The target is a helix-turn-helix DNA binding domain protein.

Target sequence: MARGKRVRLDGRDRTIPADRVQRYEDTVAALAERFPGPDHAHELKAAIDAAARYLVGDESTIHHIGEELAAARRRHEEATAAARVFVQLAADDGMPETGLAAGLGIDRLTVRKYRGKNDRRSR

Starting binder, a nanobody numbered sequentially along its chain: QVQLVESGGGLVQAEGSLRLSCLVSGDTDSSNLAGWYRQAPGKQREFVARIRSSGKIKYADSVRGRFTISKDNSKKTLYLQMGSLQPEDTAVYYCRLVDYFDYWGQGTQVTVSS

Computed backbone of the complex, before any changes:
Amino acid sequence: MARGKRVRLDGRDRTIPADRVQRYEDTVAALAERFPGPDHAHELKAAIDAAARYLVGDESTIHHIGEELAAARRRHEEATAAARVFVQLAADDGMPETGLAAGLGIDRLTVRKYRGKNDRRSR
Amino acid sequence: QVQLVESGGGLVQAEGSLRLSCLVSGDTDSSNLAGWYRQAPGKQREFVARIRSSGKIKYADSVRGRFTISKDNSKKTLYLQMGSLQPEDTAVYYCRLVDYFDYWGQGTQVTVSS
């Protein structure tokens, strides 16, 4: 007797149709093999969510993923803009580039780029 | 909230046996995959065995024929029966449950003396 599989999406229970359950479980197993440790649990969860959303038959899945990618790009642009101005201000106040790189989690070359330094045109 | 607690580790002589248990607490409707991983000092965590909700089982080549994974749904417990243990099996053993979330236990130490 084949049954659908209940999954939780957006805080609600949804059902993967019985004829898709094996495809879902095979997908989750392959994803778990790609992420064999806990450091990538957030990526695994995001991937499982996308698989579940598609396999329950949610035809808006492509738009949902597209919107998440666009929002992530915007958040990155905003964070980068903040980091650029912070680096300029803090470096002008004497904070060392190595400390800025370590604190922001970016390499030192990127910190120098944010300061407007151009090593190719030194003068 | 799901929690996984491993038990049954310890010190055992080469060629000996141990049975690991992983008690699953909390509400999991059905796990897609339940399994065991291990991590030896200085190495990356590696796959040992898994059982899917369908009952399909997979073993790492290094343990095939020596280890047996099983589960008891009424006790919410995953087992790893380890036989013919060798010093190379020395590691921290972790149980893992993957459904919507990826759950890991805290690990149990297995030490196999030569």

Nothing was measured in the laboratory: all structures and all effects on binding are a model's predictions.

Trial 1 mutated the binder at R52→Y in CDR2 and R96→Q in CDR3. The starting design, the initial baseline, could not be placed reliably on the target, so neither arginine had known contacts. The variant had lower predicted affinity than the baseline and was dropped. It could not be placed either, which left no structural explanation.

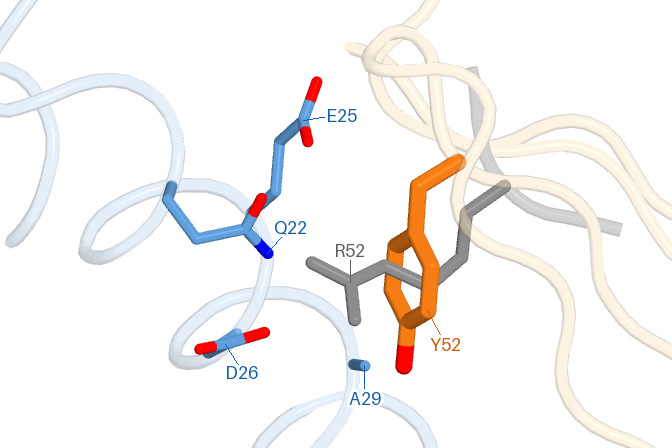
R52→Y near target Q22, E25, D26 and A29, with the old side chain gray, the new one orange and target residues blue. Here and below, any dashes link polar atoms that lie close in one sampled model; the text follows the consensus of the predictions, so the two can differ.

Trial 2 made S31→I and N32→S in CDR1, again with no known contacts beforehand. With these mutations, the baseline was predicted to be far outperformed as a binder, and the variant replaced it. A defined pose appeared, in which binder S32 rested against E25 and V28 on a target helix, while I31 made no lasting contact. The smaller residue at 32 may have let the loop approach the helix, though the two mutations were not separated.

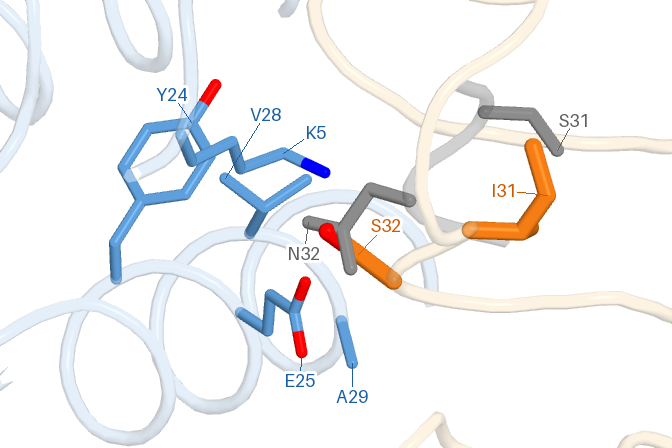
N32→S and S31→I beside target K5, Y24, E25, V28 and A29.

Trial 3 combined S30→N in CDR1, R52→L in CDR2 and Y100→Q in CDR3. Binder S30 had hydrogen-bonded to target K5 and E25, and R52 had lain against target A29 and formed a salt bridge with E33. Y100 had packed against target V7 and I48, with hydrogen bonds to D49 and the R8 backbone. Predicted affinity improved, and all three mutations entered the baseline.

Binder N30 kept a backbone bond to target K5 and reached the R6 backbone. Q100 preserved the tyrosine's contacts and added packing against target R8. L52 stayed on target A29 but gave up the salt bridge. Target E33 also lost binder L33 and R50 and paired with K58 instead, while binder K56 paired with target D26. The gain may have come from this rearrangement of charges or from the closer fit along the target's strand.

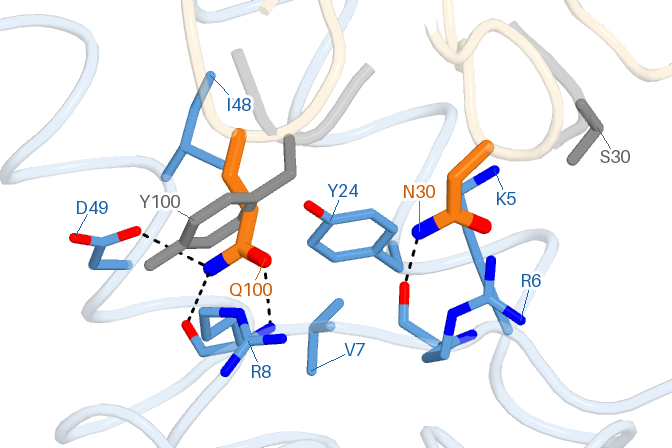
Y100→Q and S30→N with target K5, R6, V7, R8, Y24, I48 and D49.

Trial 4 made S32→N, Q100→E and, also in CDR3, D102→T. Binder S32 had touched target E25 and V28, Q100 had bridged target V7, R8, I48 and D49, and D102 had leaned on target L44. The variant's predicted affinity was far lower than the baseline's, and it was discarded. E100 only grazed the target, plausibly because a carboxylate cannot donate hydrogen bonds as an amide does and is repelled by target D49. Binder N32 bonded to target K5 but left E25, and N30 lost its bonds to the strand. T102 touched target A41 as well as L44, so the damage more likely arose at 100 or 32.

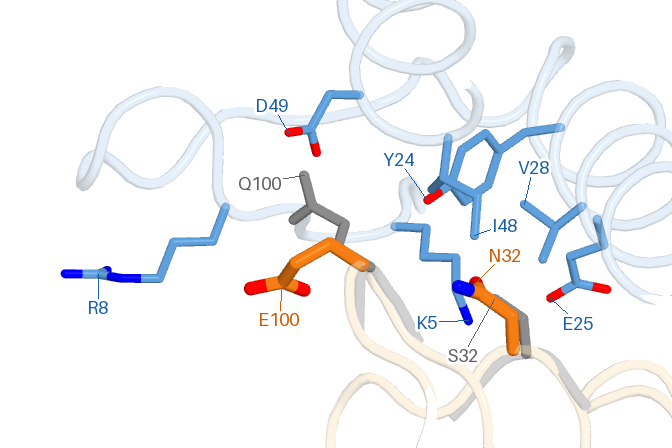
Q100→E and S32→N with target K5, R8, Y24, E25, V28, I48 and D49.

Trial 5 introduced I31→W, S54→K in CDR2, and R96→F. Binder I31 had only brushed target K5, and S54 target Q22 and E25. R96 had packed on target A32 and hydrogen-bonded to the backbone of A32 and F35. The baseline was predicted to remain much the better binder. W31 gained a backbone bond to target K5 and K54 stayed marginal, but F96 held no stable contact, and binder framework residue W104 came off target P36. Arginine can donate hydrogen bonds to exposed carbonyls where a helix ends, and phenylalanine cannot, a likely reason for the loss.

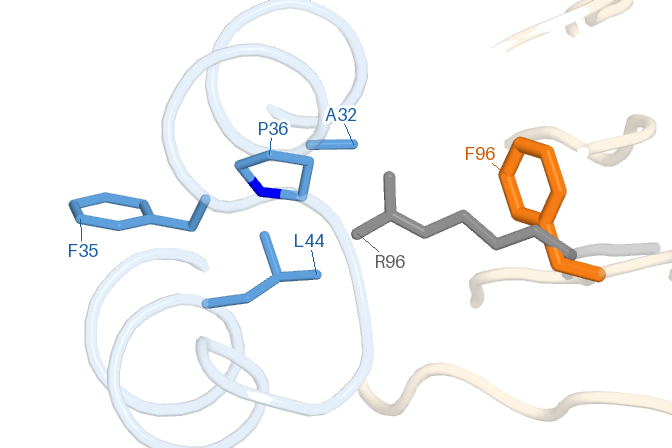
R96→F near target A32, F35, P36 and L44.

Trial 6 made I31→R, R96→L and Q100→K, replacing a light touch on target K5, the bonds to the target's A32 and F35 backbone, and the contacts around target R8 and D49. Predicted affinity was greatly reduced, and the baseline stayed. No reliable pose remained. Changing both hydrogen-bonding CDR3 residues, while adding positive charge near target K5 and R8, may have been too much.

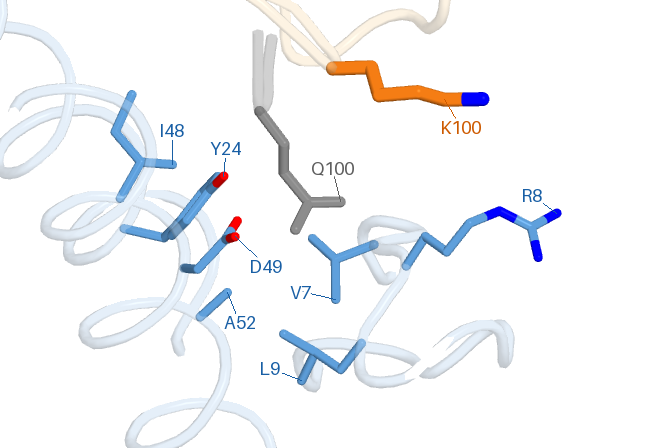
Q100→K laid onto the earlier design's pose, with target V7, R8, L9, Y24, I48, D49 and A52.

Trial 7 placed tyrosines in all three loops: L33→Y, S53→Y and Q100→Y. Binder L33 had rested on target A29, S53 had hydrogen-bonded to target E25, and Q100 had spanned the strand and the helix carrying target I48 and D49. This variant was far below the baseline in predicted affinity and was set aside. Y33 added contacts with target A32 and E33, and binder F47 and R50 also reached E33. However, Y53 lost the bond to target E25, and Y100 held the strand without I48 or D49. Tyrosine at 100 had reached both in an earlier baseline, so the added bulk at 33 or 53 may have shifted the binder.

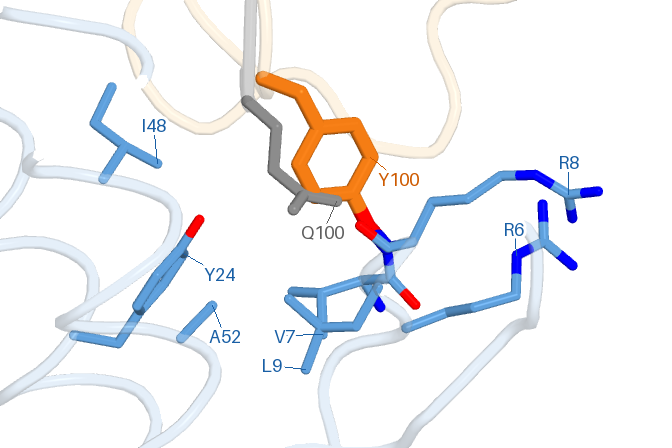
Q100→Y with target R6, V7, R8, L9, Y24, I48 and A52.

Trial 8 made D29→F and N30→G in CDR1, with F101→G in CDR3. Binder D29 had no persistent contact, N30 had bonded to target K5 and R6, and F101 had lain against target K45. The variant was predicted to roughly match the baseline, which was retained. F29 packed against target R6 and V7, G30 hardly reached K5, and G101 lost contact. Either the new packing offset the losses, or the lost contacts were worth little.

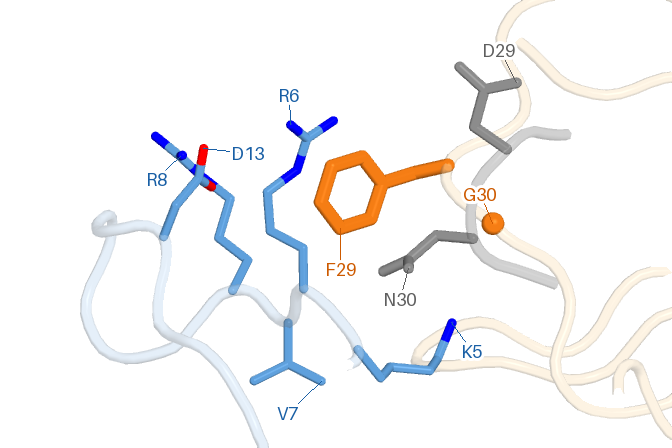
D29→F and N30→G, with the old binder laid onto the new pose, near target K5, R6, V7, R8 and D13.

Trial 9 paired K56→S with F101→G, removing the binder's salt bridge to target D26 and its packing on target K45. Predicted affinity was essentially unchanged, and neither mutation was kept. Neither new residue held on to the target, which suggested that both contacts were dispensable. Exposed salt bridges often contribute little, because water solvates the separated charges well.

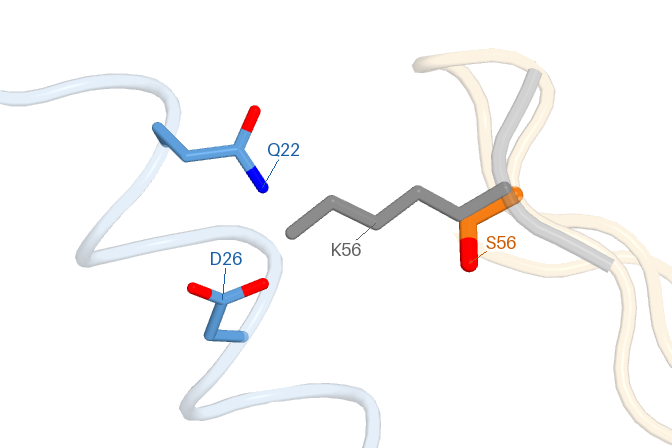
K56→S near target Q22 and D26.

Trial 10 combined N30→G, K56→S and, in CDR3, D99→N. Binder N30 had engaged target K5 and R6, K56 had paired with target D26, and D99 had skimmed target Y24 and I48. The variant's predicted affinity was similar to the baseline's, so the baseline stood. G30 kept the backbone bond to target K5, which needs no side chain. S56 made no steady contact, N99 just reached target I48, and binder V98 left target V28. None of the three original side chains appeared essential.

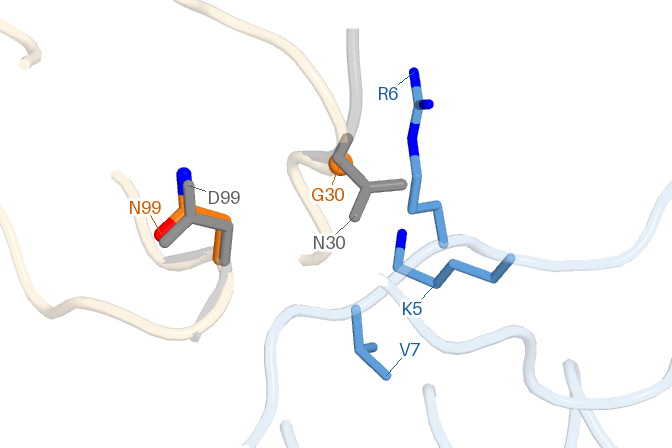
N30→G and D99→N with target K5, R6 and V7 drawn.

Trial 11 changed the same salt-bridging lysine and lightly touching aspartate, this time as K56→Q and D99→I. The baseline was predicted to stay the better binder. Q56 lost target D26, and I99 only grazed target Y24. Since losing that salt bridge had been tolerated before, suspicion fell on the branched, nonpolar isoleucine, which may have suited the loop poorly. The contacts themselves did not explain the decline.

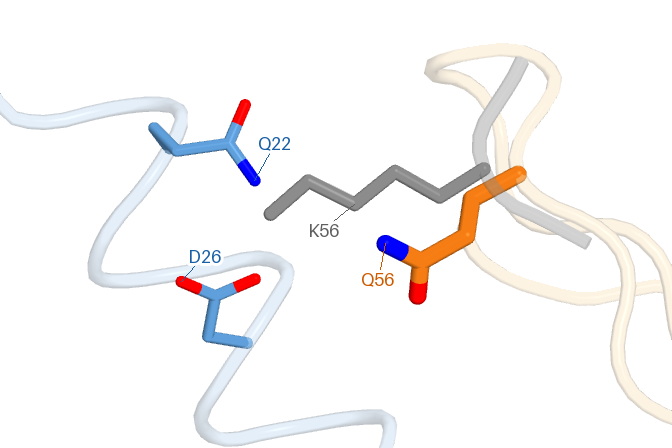
K56→Q near target Q22 and D26.

Trial 12 made S32→L, S54→I and R96→G. Binder S32 had sat against target E25 and V28, S54 had been on the fringe near target Q22 and E25, and R96 had bonded to the target's A32 and F35 backbone. Predicted affinity fell sharply, and the variant was rejected. It had no dependable pose. Removing the arginine was a likely cause, and leucine may also have been too long for position 32.

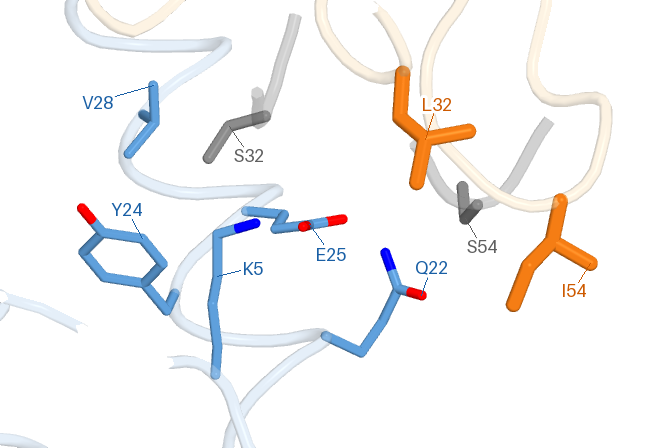
S32→L and S54→I laid onto the earlier design's pose, with target K5, Q22, Y24, E25 and V28.

Trial 13 introduced N30→Q, I31→E and Q100→N. Binder N30 had bonded to target K5 and R6, I31 had brushed K5, and Q100 had contacted target V7, R8, I48 and D49. The variant had lower predicted affinity than the baseline and was not adopted. Q30 kept the bonds to the strand, and E31 added a backbone bond to target K5. N100 held target R8 but lost V7, I48 and D49. Asparagine carries glutamine's amide on a chain one carbon shorter, probably too short to span strand and helix.

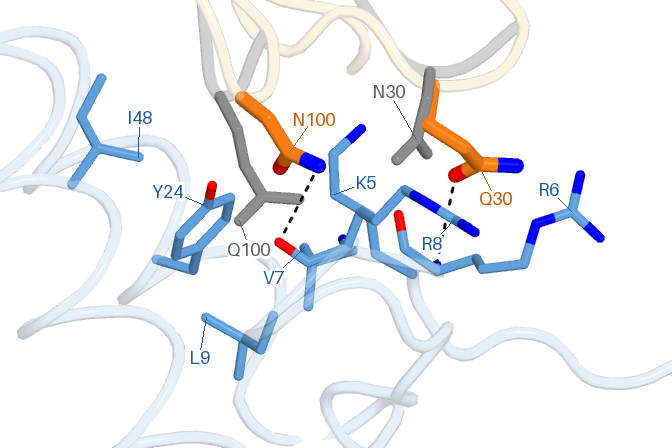
Q100→N and N30→Q with target K5, R6, V7, R8, L9, Y24 and I48.

Trial 14 made S32→K, L33→F and Q100→N. The old residues had touched, respectively, target E25 and V28, target A29, and the target site from V7 and R8 across to I48 and D49. The baseline was predicted to remain by far the better binder. K32 packed on target Y24 but brought its positive charge close to target K5, and binder N30 lost its bonds to the strand. F33 added target A32, while N100 scarcely reached the target. Charge repulsion probably compounded the shortened side chain at 100.

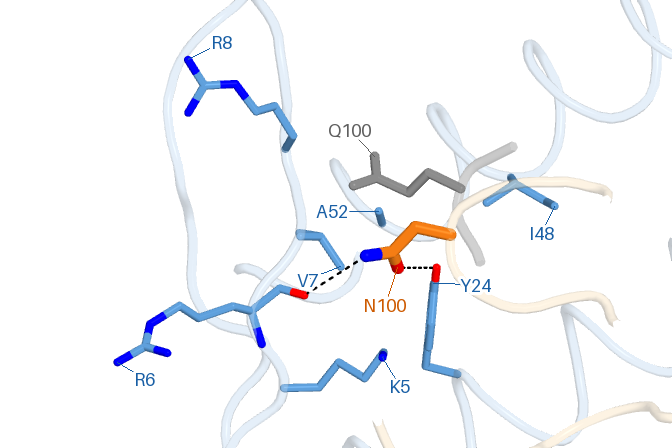
Q100→N with target K5, R6, V7, R8, Y24, I48 and A52.

Trial 15 combined L33→F, R96→S and F101→W. Binder L33 had packed on target A29, R96 had bonded to the target's A32 and F35 backbone, and F101 had rested on target K45. Predicted affinity was much reduced, and the baseline was kept. The variant could not be placed with confidence. Serine is probably too short to replace the arginine's bonds, although the larger residues at 33 and 101 may have contributed.

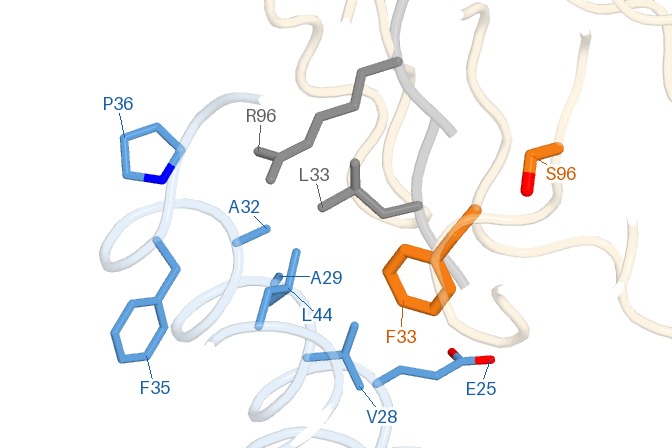
L33→F and R96→S with target E25, V28, A29, A32, F35, P36 and L44.

Trial 16 made S32→V, S53→D and F101→T. Binder S32 had touched target E25 and V28, S53 had hydrogen-bonded to E25, and F101 had packed on target K45. The variant had higher predicted affinity and became the baseline.

V32 extended the packing to target K5 and Y24. D53 formed a salt bridge with K5, despite lying near the like charge of target E25, and binder S54 now hydrogen-bonded to E25. The backbone bond to target K5 passed from binder N30 to I31, N30 lost its bond to R6, and T101 barely reached target K45. Compact valine probably filled space that serine had left open, while aspartate complemented the lysine, but neither was tested alone.

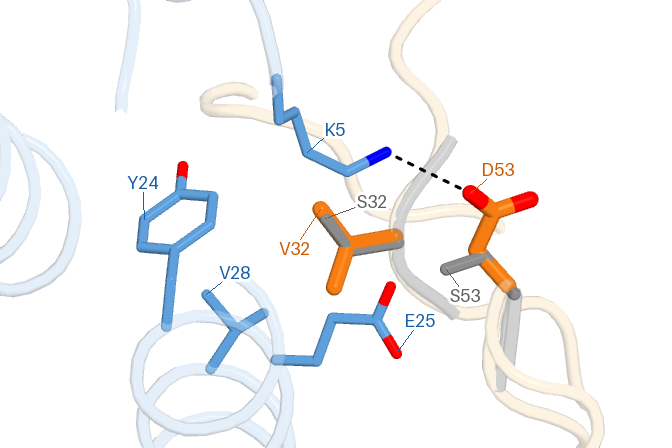
S32→V and S53→D with target K5, Y24, E25 and V28.

That variant was the best design overall, predicted to bind far better than the start, with a moderately confident interface. It carried S30→N, S31→I, N32→V, R52→L, S53→D, Y100→Q and F101→T.

Final sequence: QVQLVESGGGLVQAEGSLRLSCLVSGDTDNIVLAGWYRQAPGKQREFVARILDSGKIKYADSVRGRFTISKDNSKKTLYLQMGSLQPEDTAVYYCRLVDQTDYWGQGTQVTVSS

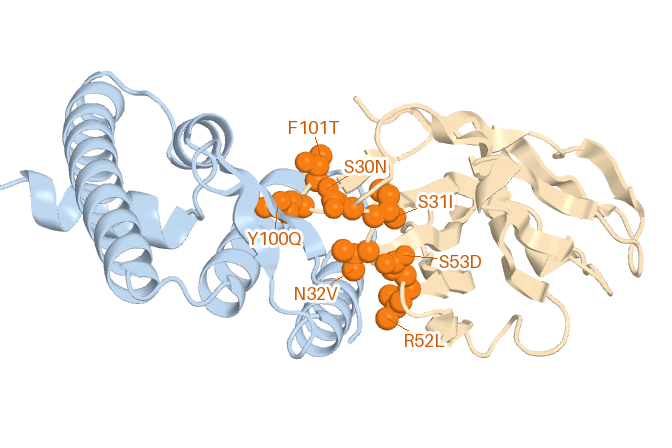
The whole final complex, with the target pale blue, the binder pale orange and side chains that differ from the start as orange spheres.

For this target, the predictions favor a binder built around three positions, with the caution that mutations were always tested in groups. Position 32 suited a compact side chain, serine or the final valine, against target E25 and V28. Position 96 suited arginine, bonding to the backbone of target A32 and F35, and every variant that replaced it fared worse. Position 100 suited a long, neutral hydrogen-bond donor such as glutamine, reaching from target V7 and R8 to I48 and D49.

Around these, the favored design placed binder L33 and L52 on target A29, D53 by target K5, S54 by target E25 and K58 by target E33, with framework Y37, R45 and W104 against the target's P36 to P38 loop. Binder positions 30, 56 and 101 tolerated small residues. The predictions argue against asparagine, leucine or lysine at 32, charged or shortened side chains at 100, aromatic bulk at 33 or 53 and, more tentatively, isoleucine at 99.